# Shaping a helical minibinder against HypA

The target is the bacterial hydrogenase maturation factor HypA.

Target sequence: MHEWALAEAVVKSAIDMAQKKNLSQIKLLFLRVGEVQQIDMEVFNYAIKELSKGTILENSEIKYEIFPAKLVCNNCGNIWSYMESFQGLTDEEKEAIHFIPETIHVYMKCPKCKSADFEIKEGRGVFIEDIK

Starting binder sequence: NKLRILMKMIKKFERFFKLFRRFMREFRKKKGDGDDKKEFEEIEEMFEEEFEEQFKELLRFLRRMFRQ

Computed backbone of the complex, before any changes:
Amino acid sequence: MHEWALAEAVVKSAIDMAQKKNLSQIKLLFLRVGEVQQIDMEVFNYAIKELSKGTILENSEIKYEIFPAKLVCNNCGNIWSYMESFQGLTDEEKEAIHFIPETIHVYMKCPKCKSADFEIKEGRGVFIEDIK
Amino acid sequence: NKLRILMKMIKKFERFFKLFRRFMREFRKKKGDGDDKKEFEEIEEMFEEEFEEQFKELLRFLRRMFRQ
Repeated sequence: MHEWALAEAVVKSAIDMAQKKNLSQIKLLFLRVGEVQQIDMEVFNYAIKELSKGTILENSEIKYEIFPAKLVCNNCGNIWSYMESFQGLTDEEKEAIHFIPETIHVYMKCPKCKSADFEIKEGRGVFIEDIK
Repeated sequence: NKLRILMKMIKKFERFFKLFRRFMREFRKKKGDGDDKKEFEEIEEMFEEEFEEQFKELLRFLRRMFRQ
């Protein structure tokens, strides 16, 4: 996963939001992290802190929570949990998906109709829930 | 700790390279049926793109660790 690129985007977005709210400082940054992202939070937090130096985000407290991922079948419309399918995979398959998320189509199928033609409905990305 | 973060990033790069070598070994065994060959080439491109992104991540860290 690309913790530094995501951290850069988060810092830019947080500063932009603070300017629109006329905040002179950000004390709390509240994030929602998609389950599919599989971020190393230690690296991510370090990157945000480094990128925040000299900005209104410096010394802020960062809080986050993981939000679940859902898949939707394009063939039959079934919606199911990403994690339920992911947990049944081998360690090697999980490692492949960790680095190349598009490989989910190689290892997963719709549990209802067995089609490999499905999409990630939700559970991607990192979003700013709030700033204070 | 800068060193701890660096070691995590290097270990992640090592895990990725191990996965890539395993994939390339599997690809060679299957030879090239038309559909199978195209699918493997698309996945190979994804691995190459991910390698470049991970390298950029490491460079971003190193630039900040050693420059002002």

All the structures and binding outcomes here come from computation, and none has been measured.

## The surface around HypA's F99 and I100

The affinity conferred by the binder mutations K12R, R15L, L19F and R22K is predicted to trail that of the starting design, which stays the current lead. All four lie in helix 1. F19 reaches further than the leucine did, covering HypA's E95, A96, F99 and I100, but L15 gives up the salt bridge to target E95, and K22 only grazes target E92, the arginine's former partner. R12 keeps the bridge to HypA's E3 while losing its hold on M1 and F99. The added hydrophobic surface apparently fails to repay the lost polar contacts.

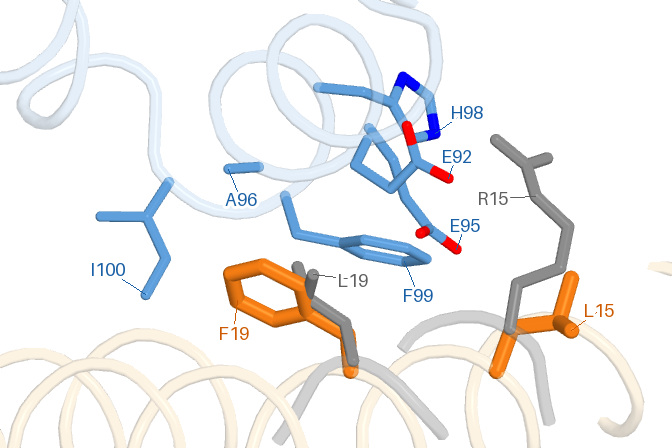
L19F and R15L beside HypA's E95, A96, F99 and I100, with old side chains in gray, new ones in orange and target residues in blue. In every panel, a dashed line is a polar contact in that particular model; a bond that most other predictions lack is treated as absent in the text.

The L19H, M46D, E57W mutant is expected to bind far less avidly than the current lead. It has no reliable docked position, so we can only reason from what is removed. In helix 2, E57 hydrogen bonds to the backbone of HypA's E3, W4 and A5. These residues begin a helix, where exposed amide groups welcome a carboxylate, and tryptophan cannot supply such a cap. The other mutations put polar groups against the target's nonpolar F99 and I100.

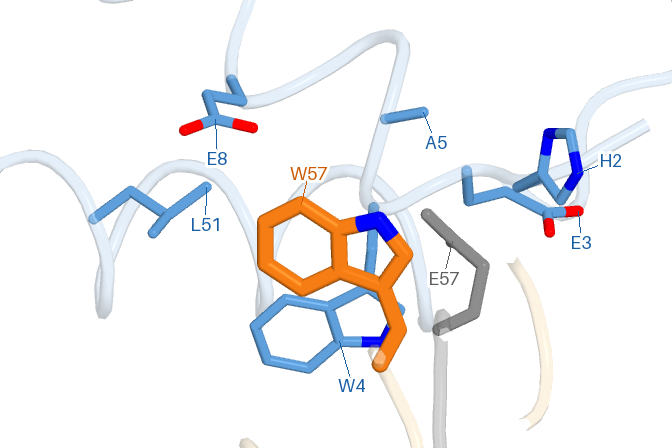
E57W with HypA's H2, E3, W4 and A5.

For K2M, R4H and M46E, the prediction is roughly unchanged affinity, and the current lead stays. Binder position 2 still just brushes HypA's Y46, and H4 replaces the salt bridge to target E42 with a hydrogen bond. E46 lies against HypA's I100 and E102 as the methionine did, despite the like charge of E102. These positions seem to have some latitude, although small gains and losses could be cancelling.

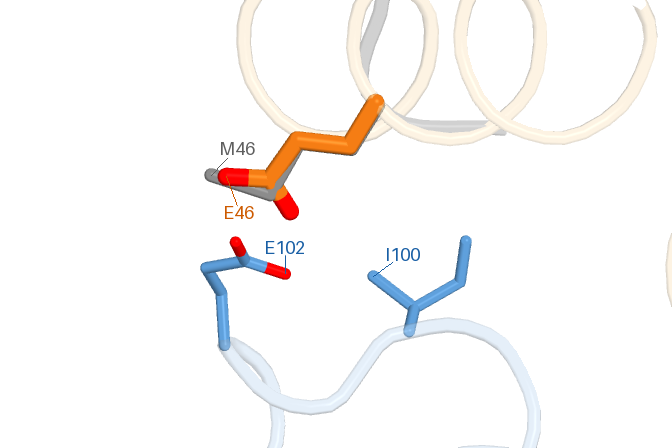
M46E next to HypA's I100 and E102.

With R4E, R15K and F47V, computed affinity falls far below that of the current lead, and no convincing complex forms. R4E puts an acid where the binder paired with HypA's E42, plausibly a harsher change than the histidine tolerated there. Lysine keeps the charge at position 15 but has less reach toward target E95, and valine offers less surface than F47 did to target I100.

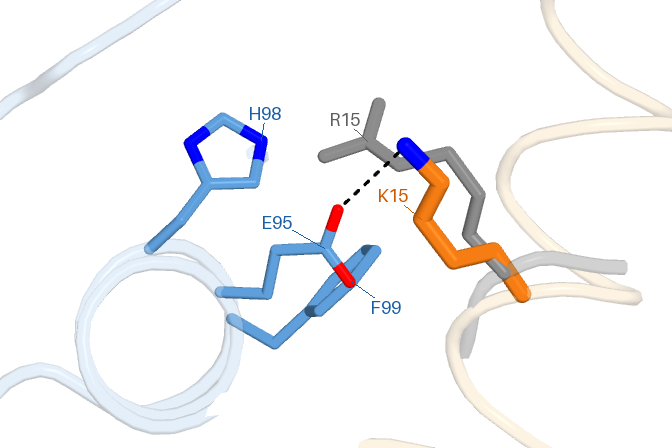
R15K near HypA's E95, H98 and F99.

The K12S, L19S, E53G, F61M mutant is predicted to bind less tightly than the current lead. S12 loses the salt bridge to HypA's E3, G53 lets go of its H2, and M61 keeps target W4 but no longer reaches Y46. S19 finds a hydrogen bond to the backbone of target A96, and the binder's F23 picks up HypA's T103 and V106. These gains seem too small to offset trimming side chains on both helices.

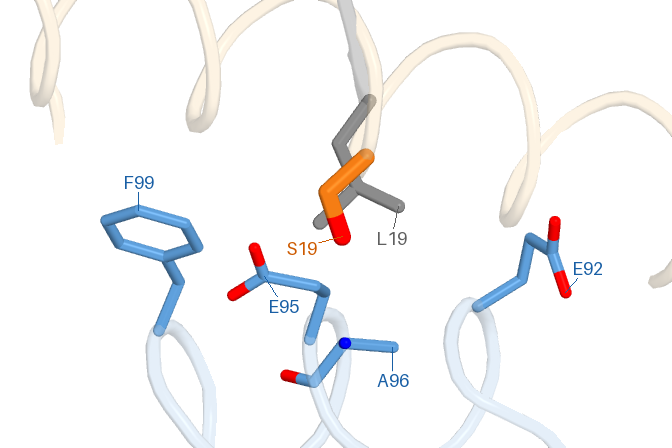
L19S among HypA's E92, E95, A96 and F99.

## HypA's W4 and the flanking surfaces

The combination R4K, E50N, E57A and F61N brings a large predicted loss of affinity, leaving the binder without a dependable placement. In the current lead, the binder's E50 hydrogen bonds to HypA's H2, E57 caps the target's first helix, and F61 rests against target W4 and Y46. Alanine cannot form that cap, and asparagine is a poor substitute for an aromatic ring. Disturbing these neighboring contacts together probably matters more than the conservative change at position 4.

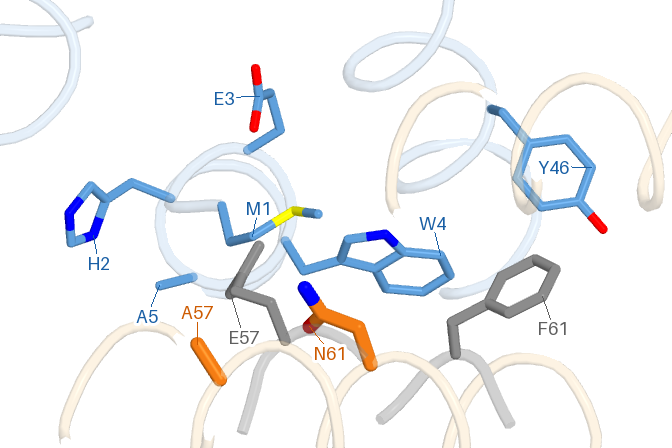
E57A and F61N with HypA's H2, E3, W4, A5 and Y46.

The affinity conferred by F16A, R22N and R64V is predicted to exceed that of the current lead, and all three mutations are carried forward. A16 still touches HypA's F99, so that contact does not require a ring. N22 exchanges the salt bridge to target E92 for a hydrogen bond. V64 stays on HypA's W4 and meets the target's E50 in place of L51. Elsewhere, the binder's M9 gains contact with target W4, and its R60 with target A5. Smaller side chains may let the helices settle more snugly, though no single mutation can be credited.

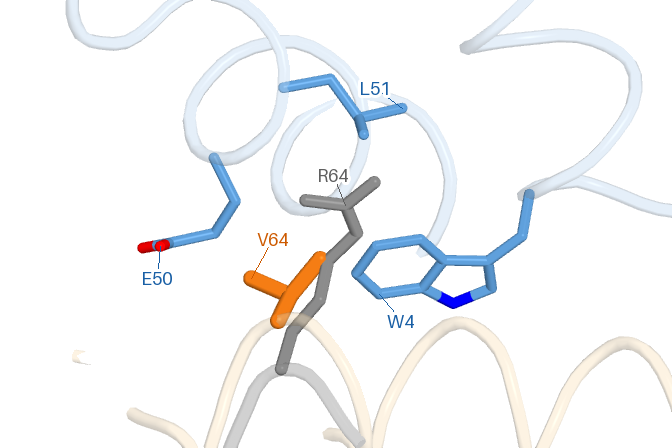
R64V beside HypA's W4, E50 and L51.

The R15Y, L19D, F61M, Q68E mutant is expected to bind much more weakly than the new lead, and its position on HypA is unresolved. Tyrosine cannot replace R15's salt bridge to target E95, and D19 brings a negative charge to where leucine covered that same acid along with A96 and F99. Q68E likewise turns a hydrogen-bonding partner of HypA's E50 into a like charge. Repulsion is a reasonable suspect, since an earlier mutant carrying F61M still docked.

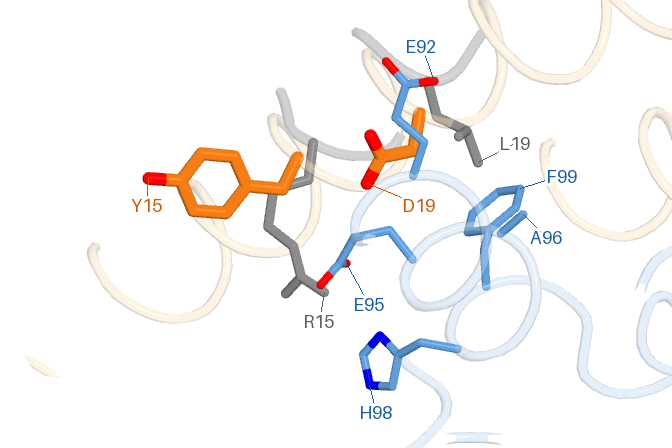
L19D and R15Y with HypA's E92, E95, A96 and F99.

For E57W, F61V and V64W, predicted affinity drops steeply, with no credible bound arrangement. All three positions touch HypA's W4 in the current lead. The mutant removes the capping carboxylate, shrinks the phenylalanine that also reaches target Y46, and adds two bulky indoles. I suspect that the fit around W4 depends more on shape and backbone hydrogen bonds than on sheer aromatic surface.

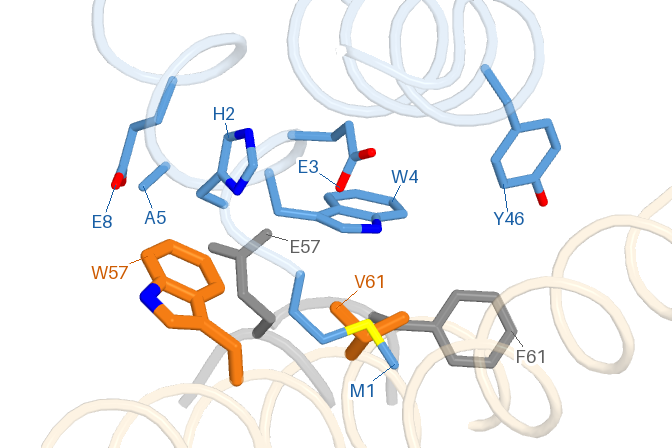
E57W and F61V near HypA's H2, E3, W4, A5 and Y46.

The modelled affinity with F23Y, M46F, E53K and Q54Y lies far behind that of the current lead. The original residues make modest contacts: F23 with HypA's A96, M46 with its I100, E53 with its H2, and Q54 only marginally with its F99. Extra aromatic bulk might crowd this surface, and the charge reversal might disturb the area around H2. Without a trustworthy structure, the contacts do not settle the cause.

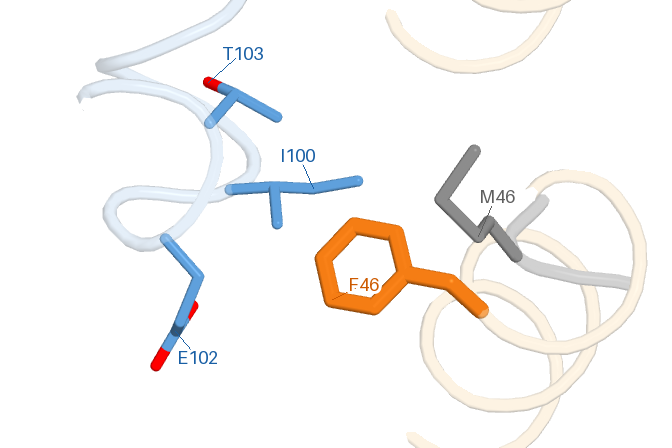
M46F beside HypA's I100, E102 and T103.

## The acidic patches facing helix 1

The N1S, K2Q, K8R, G32K mutant is predicted to bind more avidly than the current lead, and it takes over with all four mutations. R8 keeps the lysine's salt bridges to HypA's D40 and E42 and its contact with V43, and now also lies against E42. A broad, flat guanidinium suits a pair of neighboring carboxylates. S1 and K32 make no lasting contact with the target, and Q2 only skims its Y46. K8R is thus the most visible explanation, but it is not tested alone.

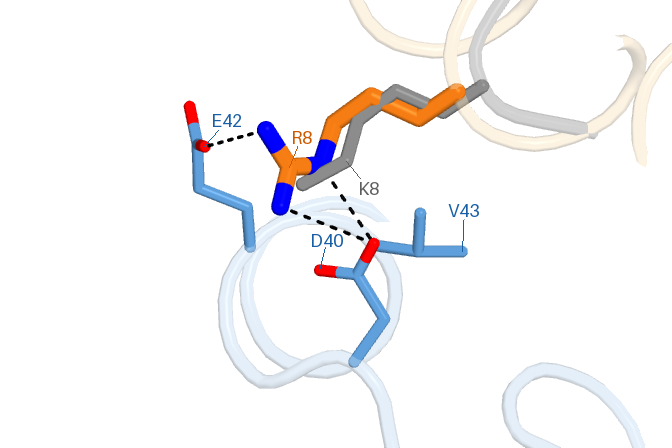
K8R with HypA's D40, E42 and V43.

Combining R4L, R8A, E53D and F61Q gives a large computed loss of affinity and no well-defined complex. The first two mutations strip away the positive charges that pair with HypA's D40 and E42. On helix 2, D53 shortens a side chain that touches target H2, while Q61 puts a polar amide against target W4 and Y46. Both helices probably lose part of their grip.

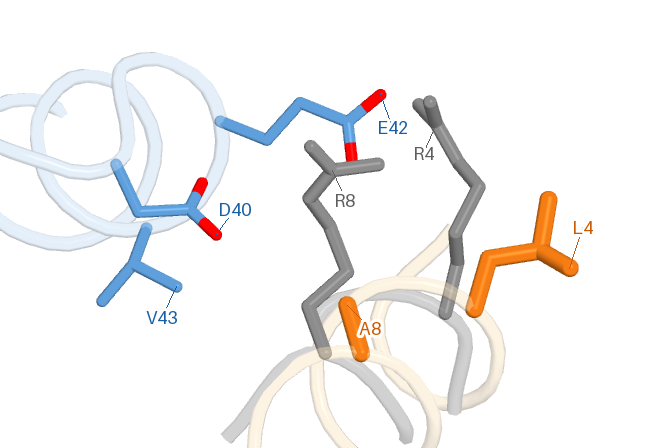
R8A and R4L opposite HypA's D40, E42 and V43.

The affinity conferred by R15E, L19V and E50K is predicted to fall far short of the current lead's, and the binder cannot be placed with confidence. E15 would face HypA's E95 with a like charge where there was a salt bridge. Valine has less reach than L19 toward target A96 and F99, and is less at home in a helix. Reversing the charge of the binder's E50 probably also sacrifices its hydrogen bond to target H2.

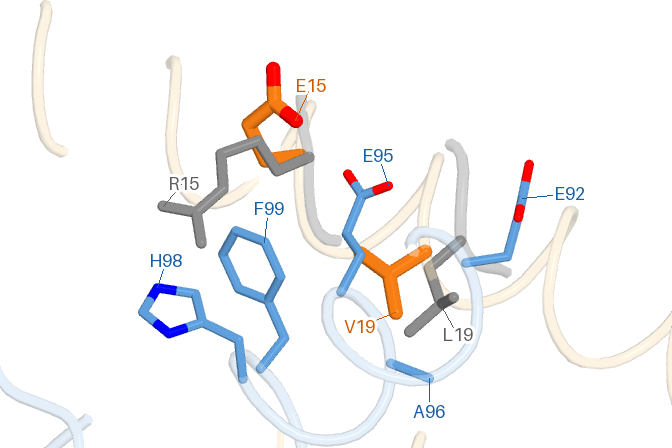
L19V and R15E alongside HypA's E92, E95, A96 and F99.

The R15Q, Q54Y, R67H mutant is expected to hold HypA far less well than the current lead, and no clear binding mode emerges. Glutamine removes the charge paired with target E95, and tyrosine adds bulk where Q54 scarcely meets target H2 and F99. R67 has no stable contact to lose. An earlier mutant carrying R15L still docked without the salt bridge, so Q54Y may contribute, though it never appears alone.

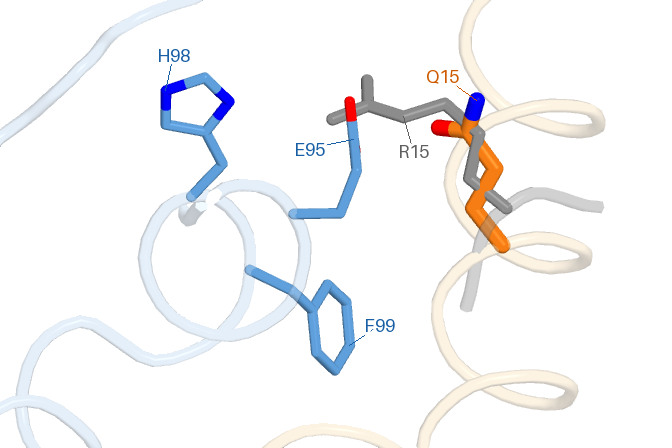
R15Q next to HypA's E95, H98 and F99.

## Helix 2 and HypA's amino terminus

For F47P, F61M and V64E, the prediction is a heavy loss of affinity, with the docking left uncertain. Proline removes the ring that touches HypA's I100 and is likely to distort helix 2. Methionine replaces the ring lying against target W4 and Y46, and E64 would bring an acid up to the target's E50. Both the fold and the interface may suffer.

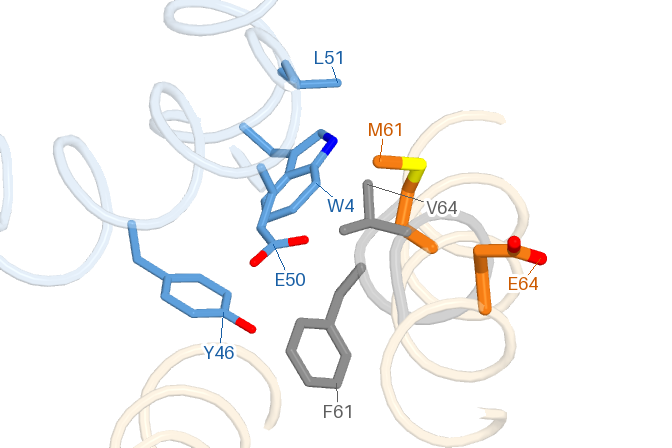
F61M and V64E with HypA's W4, Y46, E50 and L51.

With A16L, R25E, M46L and E57D, modelled affinity trails that of the current lead, yet the contacts hardly explain why. L16 still meets HypA's F99, L46 still meets its I100 and E102, and position 25 remains off the interface. D57 even preserves the hydrogen bonds to the backbone of target E3, W4 and A5. The binder's F23 loses target A96, while its K12 gains a hydrogen bond to the backbone of target M1.

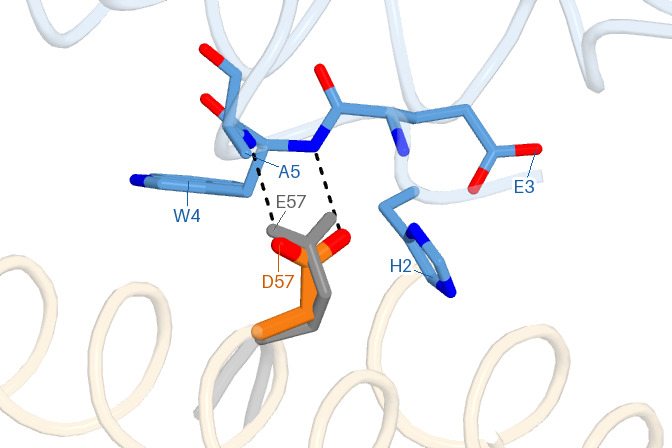
E57D beside HypA's H2, E3, W4 and A5.

The L19A, M46L, E57D mutant is predicted to bind less avidly than the current lead. A19 keeps HypA's E95 and F99 but no longer reaches A96, which the binder's F23 again loses too. L46 and D57 retain their predecessors' contacts. Perhaps the shorter aspartate maintains the cap only by shifting the binder, but M46L accompanies it both times, so their effects cannot be separated.

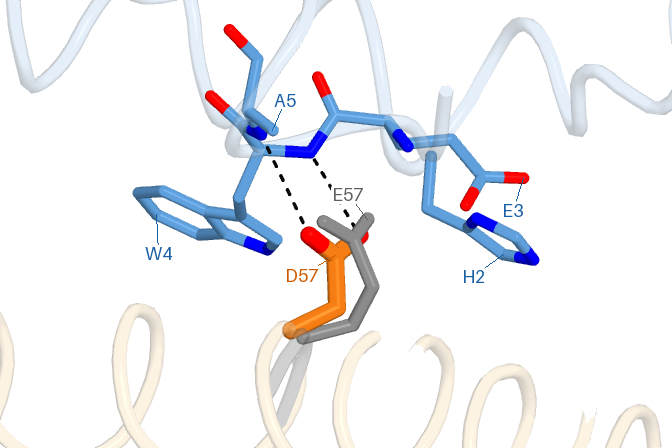
E57D with HypA's amino-terminal residues H2, E3, W4 and A5.

The set I5L, R15Y and V64Y gives a large predicted drop in affinity, and the binder finds no reliable seat. I5 fits against HypA's E42, V43 and Y46, where leucine's different branching may matter. Y15 forfeits the salt bridge to target E95, and Y64 places a large ring where valine sits against target W4 and E50. Any of these could contribute.

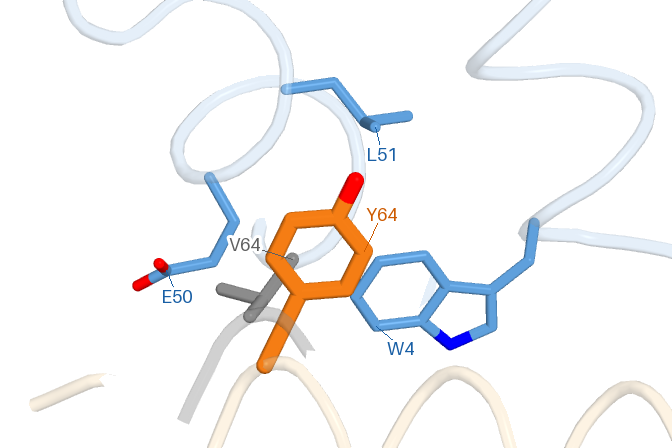
V64Y near HypA's W4, E50 and L51.

## The interface as a whole

The best design carries N1S, K2Q, K8R, F16A, R22N, G32K and R64V. It is predicted to bind far better than the starting design, and its interface is modelled with confidence.

Final binder sequence: SQLRILMRMIKKFERAFKLFRNFMREFRKKKKDGDDKKEFEEIEEMFEEEFEEQFKELLRFLRVMFRQ

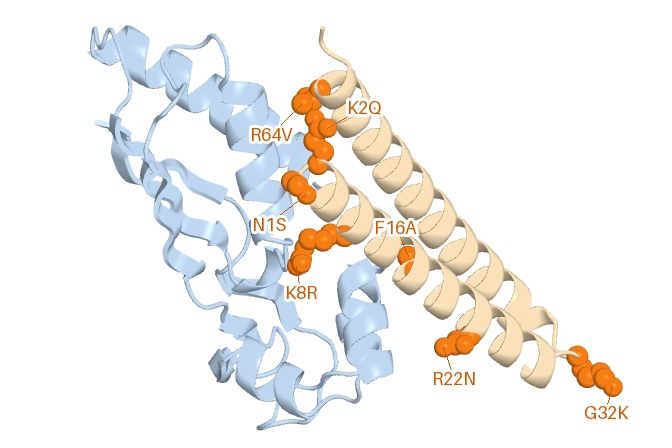
The final complex, with HypA in pale blue, the binder in pale orange and side chains that differ from the start as orange spheres.

On helix 1, the predictions favor positive charges matched to HypA's acids: R4 against target E42, R8 against D40 and E42, K12 against E3, and R15 against E95. A neutral hydrogen bond from N22 appears sufficient at target E92. Between these polar contacts they favor nonpolar side chains, with the binder's I5 and M9 around target V43, and a small A16 and a leucine at 19 against target F99.

On helix 2, they favor a glutamate at 57 to cap HypA's first helix and another at 50 to hydrogen bond to its H2. The binder's F47 covers target I100, while its R60, F61 and compact V64 surround target W4, with R60 also pairing with HypA's E8.

Because the mutations come in groups, the cautions are inferences. The predictions disfavor acids at binder positions 4, 15 and 19, removal of the carboxylate at 57 or the ring at 61, large aromatics at 54 or 64, and proline within helix 2.